The target was the flagellar protein FliJ from Campylobacterota: MIKEIHVKQIRIRYIRVLEKFFTRTVSLLKLENFDHELFKKRTLKNYEEMQKAEEIELYSSYMTDVKNFIEKTMQFVNEHSKTFENERAILLKDANLLQKEKKSQSYSKDKHKHKKFNDEY

The starting design was a minibinder of 87 residues: SLSDRVKALAAGIEQYVKDALQVVAAVDDIGDPDLQRRVYSAIAAQLNEYLGILKETQAGTDPKDDDANDELDNAMGEATDLLKVMQ

Predicted starting complex, target first:
């Protein structure tokens, strides 16, 4: 009983912090006056905050792909790229594909249904 | 500063969430369904009040203050996560 509520809380929180990292990263990548040093600094801070959440197994392919996107983002951030322009383009393309994957998993054209489904996972 | 006060408020609400989880654990271990229902309801009511305060605070916070807005967003997330479990 106590462990079941604790596991549910851990899962809800872990999913939320992963998706928050994803949305924050996309917002930074889309800034009109993109500055790769600011991007790296903010992304490192966001990653450290995300890592405070306890990890738990992920059941959906979408959330697994979100985790893979985060790992790829951190791999690029830790490289010594001069401009980060190729990396930015790759991450933006990956983010677009990932957003399409999220919508297709709902198997619904209804935006309301799709949003409700995401809130539960 | 105002920014520091916002961050302190967010941190206080996050601490409440941690403390509430401990209370939930203790109540669940007792196993009295009527006590559980009353405690869950009380925590949900408090979380709804805190979410209202966080939303009002966010509306009054400089939208360019990334650190304060991130802390408010984090606290709202923590409160919302627990609220989902209390329902």
């Amino acid at each position: 009983m106590i462990k079941e509520i604790h596991v549910k809380q851990i899962r809800i929180r872990y999913i939320r912090v992963l998706e928050k990292f994803f949305t924050r990263t996309v917002s930074l990548l889309k800034l009109e006056n993109f500055d790769h040093e600011l991007f790296k600094k903010r992304t490192l801070k966001n990653y450290e905050e995300m890592q405070k959440a306890e990890e738990i197994e992920l059941y959906s392919s979408y959330m697994t792909d979100v985790k893979n996107f985060i790992e790829k983002t951190m791999q690029f951030v830790n490289e010594h790229s001069k401009t980060f322009e190729n990396e930015r383009a790759i991450l933006l393309k990956d983010a677009n594909l990932l957003q399409k994957e999220k919508k297709s998993q709902s198997y619904s054209k209804d935006k309301h249904k799709h949003k409700k489904f995401n809130d539960e996972y | 500063s105002l920014s520091d006060r916002v961050k302190a408020l967010a941190a206080g609400i996050e601490q409440y969430v941690k403390d509430a989880l401990q209370v939930v654990a203790a109540v669940d271990d007792i196993g009295d369904p009527d006590l559980q229902r009353r405690v869950y309801s009380a925590i949900a009511a408090q979380l709804n009040e805190y979410l209202g305060i966080l939303k009002e605070t966010q509306a009054g916070t400089d939208p360019k203050d990334d650190d304060a807005n991130d802390e408010l967003d984090n606290a709202m997330g923590e409160a919302t996560d627990l609220l989902k479990v209390m329902q």

The site lay on a helical surface of FliJ with two kinds of chemistry. At one end, target I5 and I12 offered nonpolar side chains beside K8 and Q9. Beyond them ran a basic stretch made up of target R13, R16, K20, R24, R42 and K45. The binder laid its third helix along this surface, forming salt bridges through D67, D70, D73, E78 and D81 and resting K84 and V85 on the nonpolar end. From its first and second helices, L21 met target Q9 and Y40 met target I5. All structures and binding outcomes described here were predicted by computation, and none was measured.

The first candidate, D81I/L82T, was predicted to bind far worse than the starting design. Binder D81 had lain against target I12 and R16 and formed a salt bridge with the arginine, while its neighbour L82 only grazed target Q9. The candidate could not be placed reliably on the target, so its new contacts were unknown. Isoleucine might suit a nonpolar neighbour, but it cannot pair with a positive charge. Loss of the salt bridge was therefore a plausible cause, although adjacent β-branched residues may also have weakened the third helix. The starting sequence remained the working design.

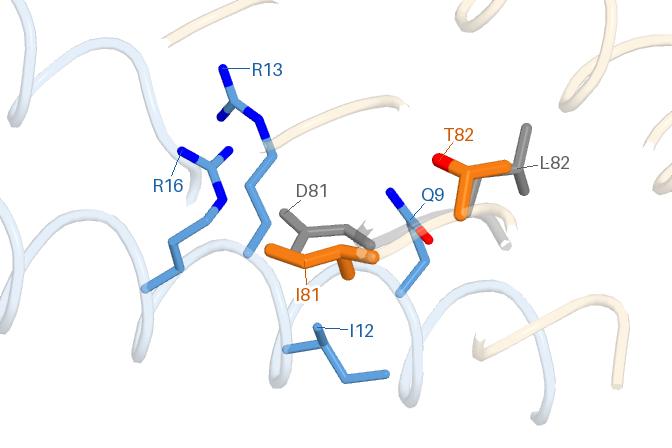
D81I/L82T laid onto the earlier design's pose, with old side chains in gray, new ones in orange and target Q9, I12, R13 and R16 in blue. Only one of the repeated predictions is pictured each time, with dashes for its possible hydrogen bonds; the description keeps to bonds found in a majority of the models.

L21R/N74Y also came out far behind in the prediction. Binder L21 had packed against target Q9, and binder N74, in the third helix, had made a hydrogen bond to target R24. No dependable binding arrangement emerged after the substitutions. Arginine put a charge where a nonpolar side chain had been, and tyrosine put a large ring in place of a small amide. Either could have disturbed the fit.

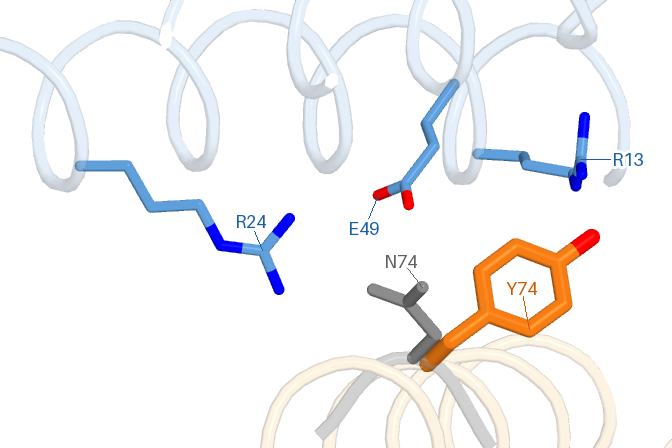
N74Y laid onto the earlier design's pose, near target R13, R24 and E49.

The candidate V24I/E49R was predicted to bind better. Binder V24, in the first helix, had made no lasting contact, whereas isoleucine, longer by one carbon, reached target I5. Binder position 49, in the second helix, stayed out of the interface as either glutamate or arginine. Elsewhere, binder L21 gained packing against target H6, and binder E71 no longer sat near the like charge of target E49. In exchange, binder D67 lost its salt bridge to target R42, and binder D70 stopped packing against target R24. The meeting of the isoleucines was the most direct explanation for the gain, though the substitutions were not tested apart. Both entered the working design.

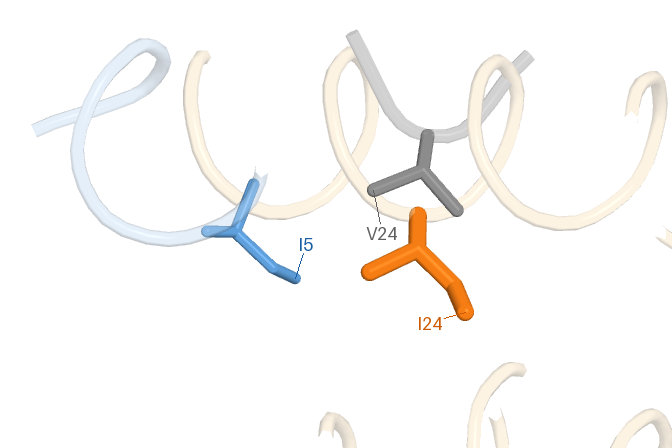
V24I beside target I5.

I24A/E78K was expected to hurt greatly, and it was dropped. Binder I24 had supplied the new packing on target I5, which alanine was probably too short to keep. Binder E78, in the third helix, had formed salt bridges with target R13 and R16, and lysine would face those arginines with a charge of their own sign. The resulting complex was too uncertain to show which change mattered more.

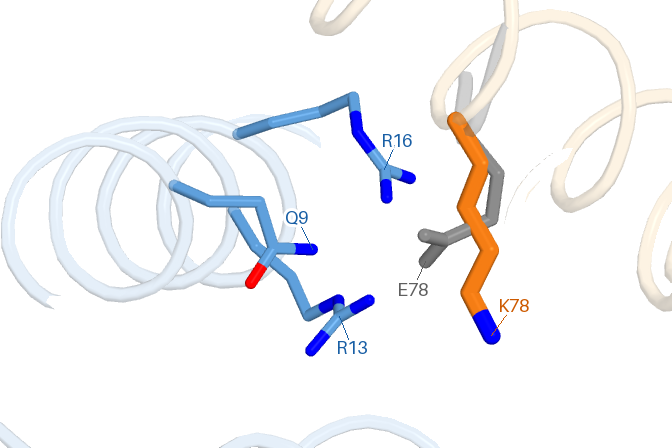
E78K laid onto the earlier design's pose, near target Q9, R13 and R16.

With E78K/Q87N, predicted binding was again far worse than that of the working design, and the binder had no convincing position on the target. Binder Q87, the last residue of the chain, had only brushed target K8, and asparagine preserved its amide chemistry. Because this accompanying change was so mild, suspicion fell more heavily on the charge reversal opposite target R13 and R16.

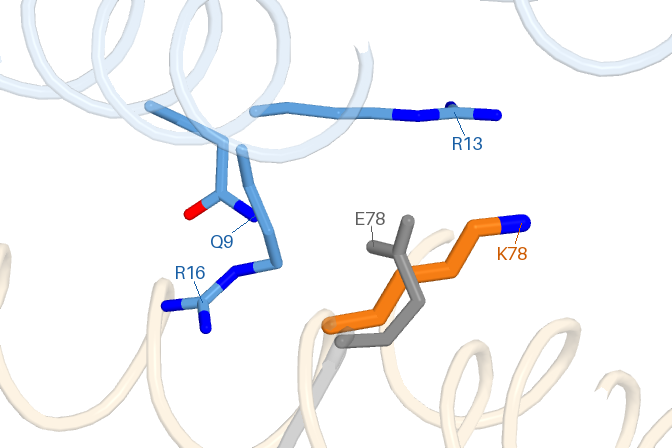
E78K with target Q9, R13 and R16.

Q22L/V85I came out about level in the prediction. Binder position 22, in the first helix, skimmed target H6 both before and after the change. Binder V85 had packed against target I5, K8 and Q9, and isoleucine kept these contacts while extending to target I12. The position evidently had room for a slightly larger nonpolar side chain, but the added contact brought no clear benefit. The working design was left unchanged.

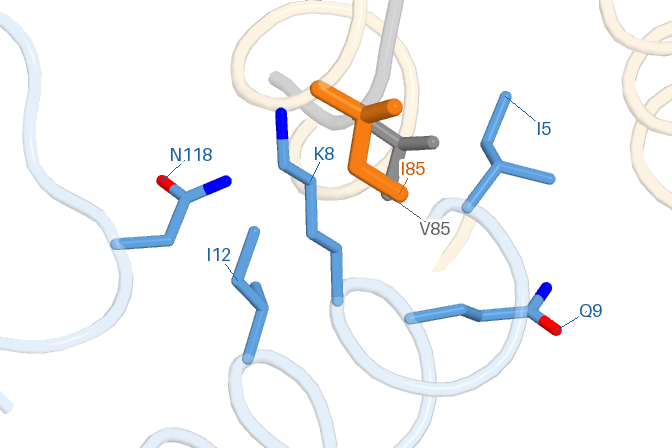
V85I among target I5, K8, Q9, I12 and N118.

The pair L21K/N74D was predicted to bind far worse and gave no trustworthy complex. In the working design, binder L21 lay against target I5, H6 and Q9, while binder N74 made only glancing contact with target R16, R24 and E49. Aspartate might have seemed a good match for the arginines, but it would also have been near the target's glutamate. Lysine, like arginine earlier, introduced charge at a packing position. This suggested a preference for a nonpolar residue at binder position 21, with the caution that N74 had changed on both occasions.

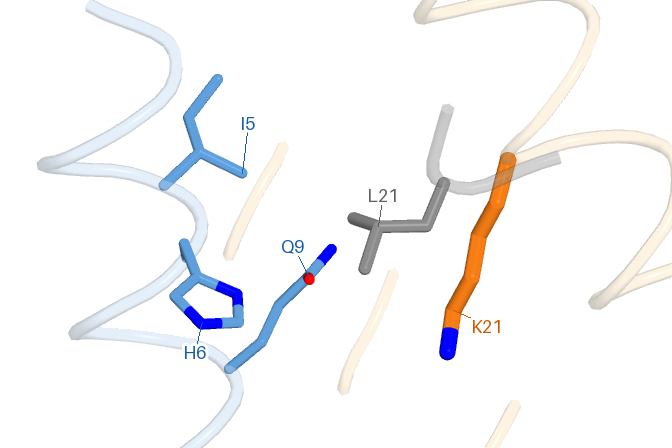
L21K beside target I5, H6 and Q9.

D66S/E78K fell far behind the working design in the prediction. Binder D66, early in the third helix, had rested against target R42, and serine offered less reach and no negative charge. The new contacts could not be established. E78K had now fared badly with three different partners, so replacing attraction to target R13 and R16 with repulsion was the simplest common explanation.

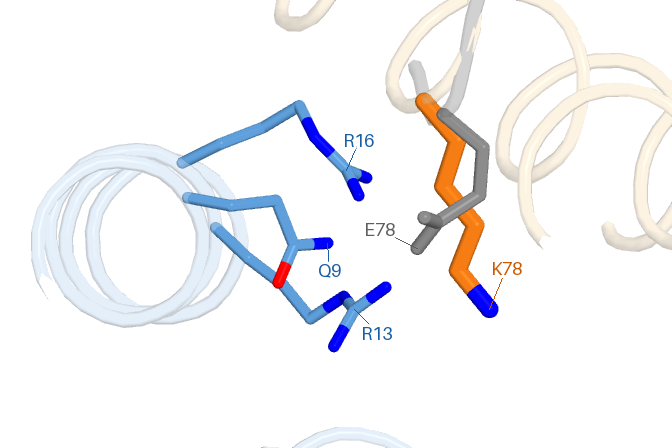
E78K and target Q9, R13 and R16, with the candidate laid onto the earlier design's pose.

For D81I/K84R, the prediction was much worse binding, with no well-defined placement on the target. Binder K84 had packed against target I12, and arginine retained both its charge and a long side chain. The more drastic change was at binder position 81, where isoleucine again removed the carboxylate that paired with target R16. Taken with the first candidate, this implied that nonpolar bulk near target I12 was a poor substitute for that salt bridge.

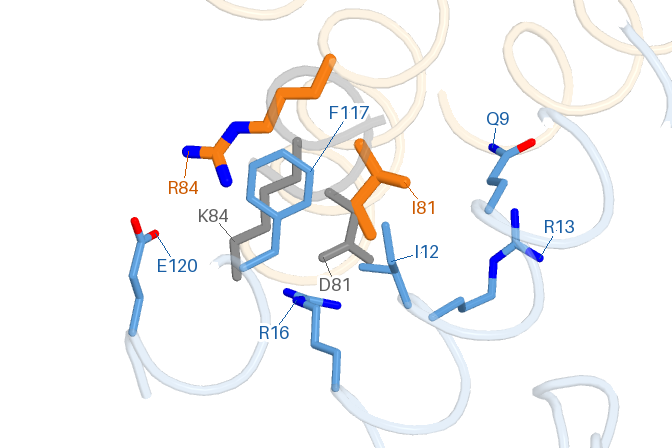
D81I/K84R with target Q9, I12, R13, R16, F117 and E120.

N74D/G77D was likewise expected to hurt severely. Binder N74 had been only a marginal contact, but G77, about a helical turn away, had made a backbone hydrogen bond to target R16. Glycine has no side chain and allows a partner to approach the backbone closely. Aspartate may have blocked that approach, or the added acids may have strained an already acidic helix, although there was no reliable structure in which to check. Adding negative charge opposite a basic surface was not enough to improve the design.

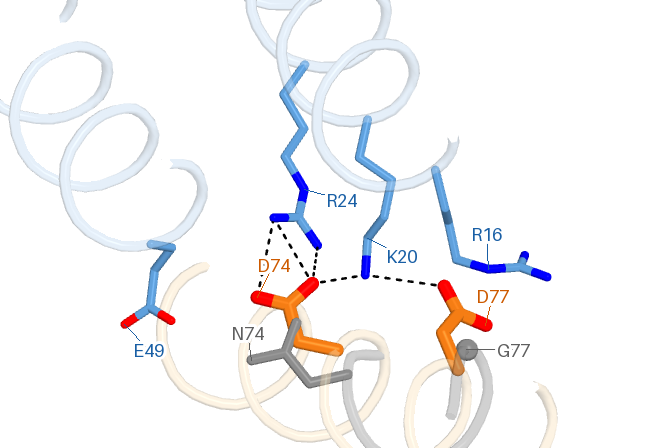
N74D/G77D with target R16, K20, R24 and E49.

The prediction put D73Y/Q87D far behind and left its binding arrangement unresolved. Binder D73 had formed a salt bridge with target R24, which a bulky, neutral tyrosine could not reproduce. Binder Q87 had hardly engaged target K8, so the loss at position 73 seemed the likelier cause. If aspartate at the chain end offered any attraction to that lysine, it did not compensate.

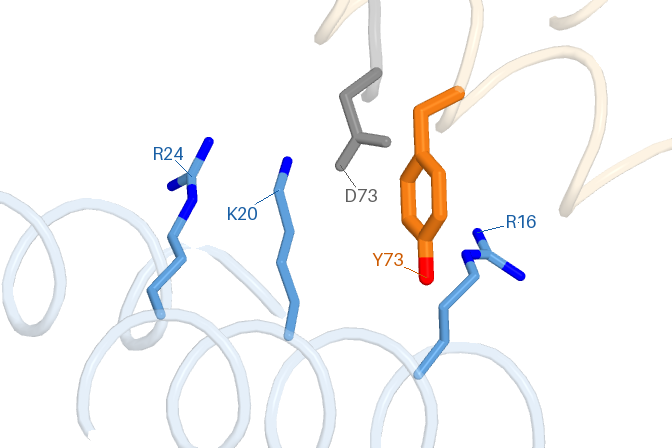
D73Y near target R16, K20 and R24.

S41K/E56R came out ahead in the prediction. Both positions lay in the binder's second helix, and neither made a persistent contact with the target before or after substitution. The contacts therefore did not explain the result. An effect on the binder's own helices or overall charge was possible but not demonstrated. The working design now carried S41K/E56R in addition to V24I/E49R.

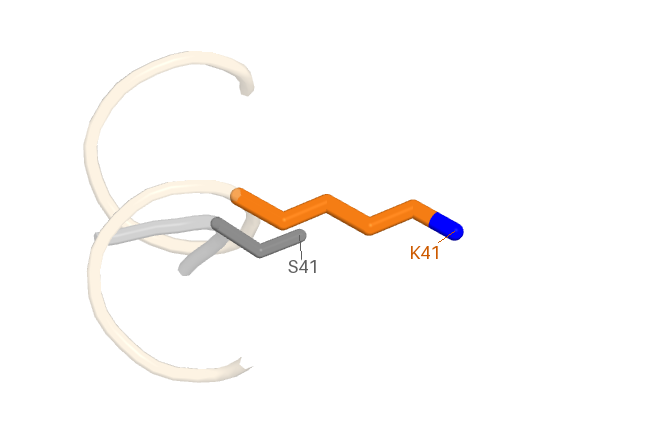
S41K, with no target residue close enough to be drawn.

Compared with this working design, E78Q/K84M was predicted to bind far worse, and no credible complex was obtained. Binder E78 had still been paired with target R13 and R16, and binder K84 had lain against target I12 and F117. Glutamine keeps roughly the shape of glutamate but lacks its charge, while methionine could in principle pack much as the stem of lysine does. The result suggested that position 78 needed a negative charge and that mere polarity was insufficient, although K84M could have contributed.

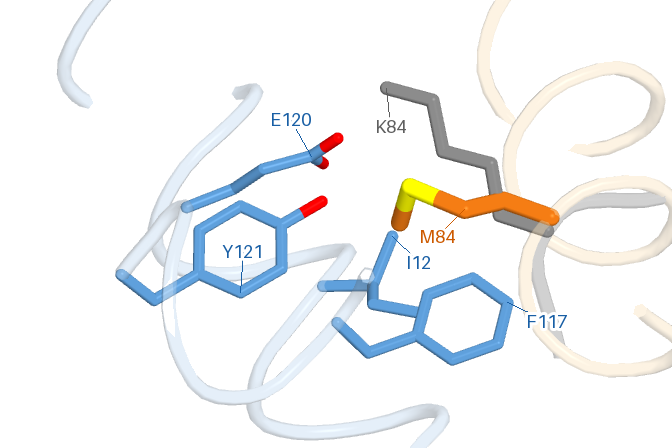
K84M laid onto the earlier design's pose, near target I12, F117, E120 and Y121.

Y40V/N74T was also expected to hurt a great deal. By this stage binder Y40 only grazed target I5, and binder N74 only grazed target R16, yet the candidate could no longer be positioned with any certainty. Such light contacts did not account for so large a loss. Valine and threonine are both β-branched and are relatively poor helix formers, so the damage may have been to the binder's own structure.

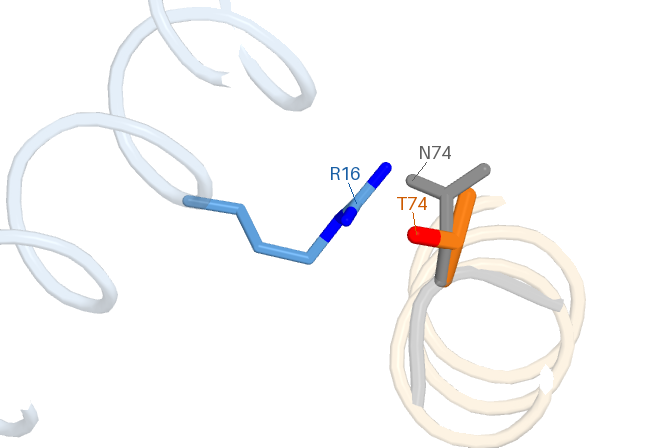
N74T laid onto the earlier design's pose, beside target R16.

The substitutions D28Y/M76K were expected to help. Binder D28, in the first helix, had scarcely reached target I5. Tyrosine packed against target E4 and I5 and formed a hydrogen bond to E4, while binder position 76, in the third helix, remained out of contact. Binder A25 also gained packing on target I5, although binder L21 lost its own there and binder V85 ceased to pack against target K8. Tyrosine plausibly suited this edge of the site because it offered a broad ring and a polar group while removing an acid from the vicinity of a target glutamate. A contribution from M76K could not be excluded, and both substitutions joined the working design.

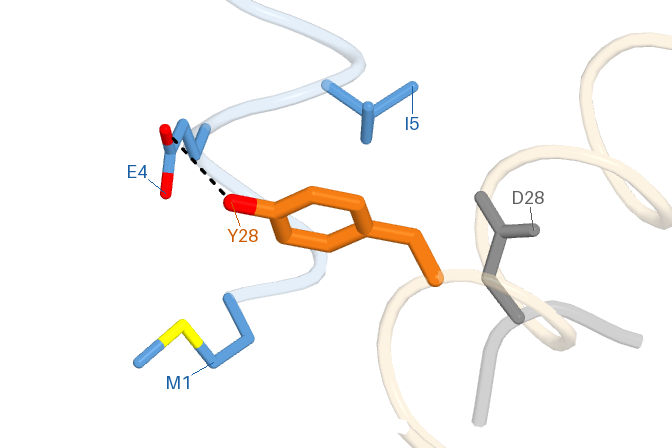
D28Y with target M1, E4 and I5.

A25V/Y28H was predicted to bind about as well as the working design and was not adopted. Valine kept the contacts of binder A25 with target I5 and H6 and added target K3. Histidine at binder position 28 still lay against target I5 but gave up the packing and hydrogen bond to target E4. Packing was also lost between binder D66 and target R42, and between binder V85 and target I5. The gains and losses may have cancelled, and the hydrogen bond to E4 appeared dispensable, at least alongside V25.

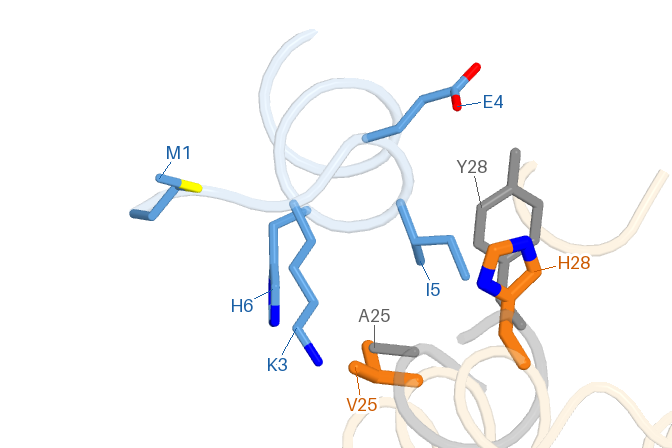
A25V/Y28H with target M1, K3, E4, I5 and H6.

D70P/E78H came out far behind in the prediction, with no dependable fit to the target. Binder D70 had formed salt bridges with target R24 and K45, as binder E78 had with target R13 and R16. Neither replacement carried a negative charge. Proline also lacks the backbone amide hydrogen used in helical hydrogen bonding, so it may have distorted the helix that presented the remaining acids.

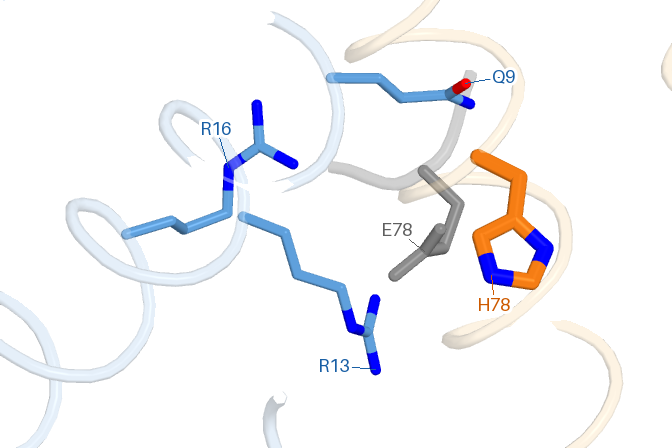
E78H near target Q9, R13 and R16.

The candidate N48T/V85D was predicted to bind far worse, and its contacts could not be assigned. Binder N48, in the second helix, had been outside the interface. Binder V85 had packed against target I5 and Q9 and made a backbone hydrogen bond to target K8. Aspartate there would bring a charge against the nonpolar end of the site, where shedding water is costly. That interpretation agreed with the earlier tolerance of isoleucine at position 85, though N48T was not tested alone.

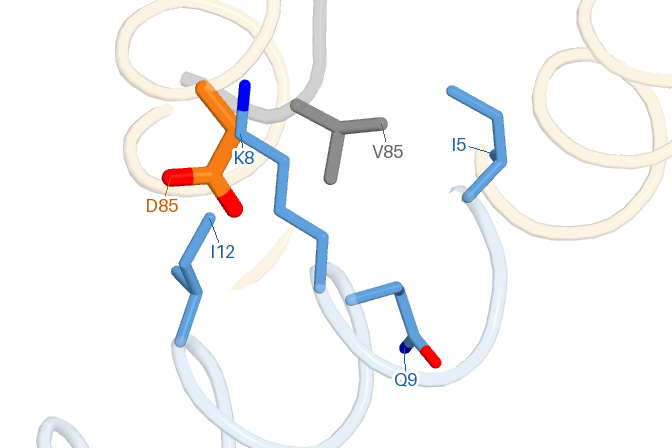
V85D laid onto the earlier design's pose, among target I5, K8, Q9 and I12.

The best design overall carried V24I/D28Y/S41K/E49R/E56R/M76K. It was predicted to bind far better than the starting design, and its interface was modelled with confidence.

Its sequence was: SLSDRVKALAAGIEQYVKDALQVIAAVYDIGDPDLQRRVYKAIAAQLNRYLGILKRTQAGTDPKDDDANDELDNAKGEATDLLKVMQ

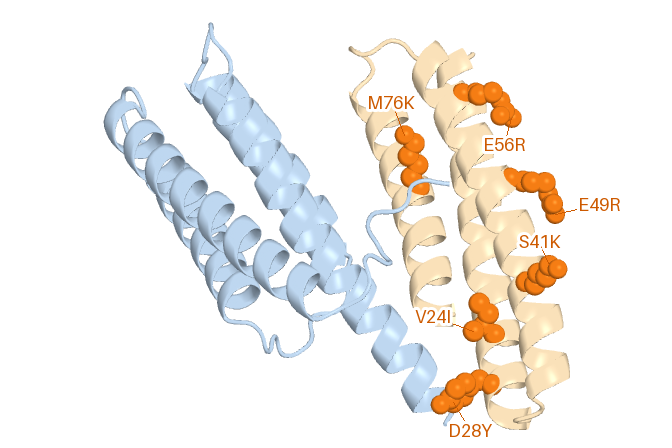
The whole final complex, with the target in pale blue, the binder in pale orange and the side chains that differ from the start as orange spheres.

Against this target, the predictions favoured a binder helix with acids placed directly opposite the basic residues. Binder E78, facing target R13 and R16, had the strongest support, followed by binder D81, facing target R16. Binder D67, D70 and D73 continued the pairing along target R24 and K45, with binder D66 resting on target R42. Glycine at binder position 77 appeared to leave room for target R16 to reach the backbone.

At the other end of the site, the predictions favoured nonpolar packing around target I5, H6 and Q9. The binder supplied it with leucine at 21, isoleucine at 24, a small nonpolar residue at 25, an aromatic ring at 28 and valine or isoleucine at 85, while its K84 lay against target I12. Basic residues at binder positions 41, 49, 56 and 76 accompanied the gains without making steady contact. Since substitutions always came in pairs, these individual roles remained inferences. The changes the predictions argued against were neutralizing or reversing the paired acids, placing charge at binder positions 21 or 85, filling the space at 77 and putting proline in the third helix. They also favoured keeping binder Y40 and N74, since every candidate that altered either fell far behind.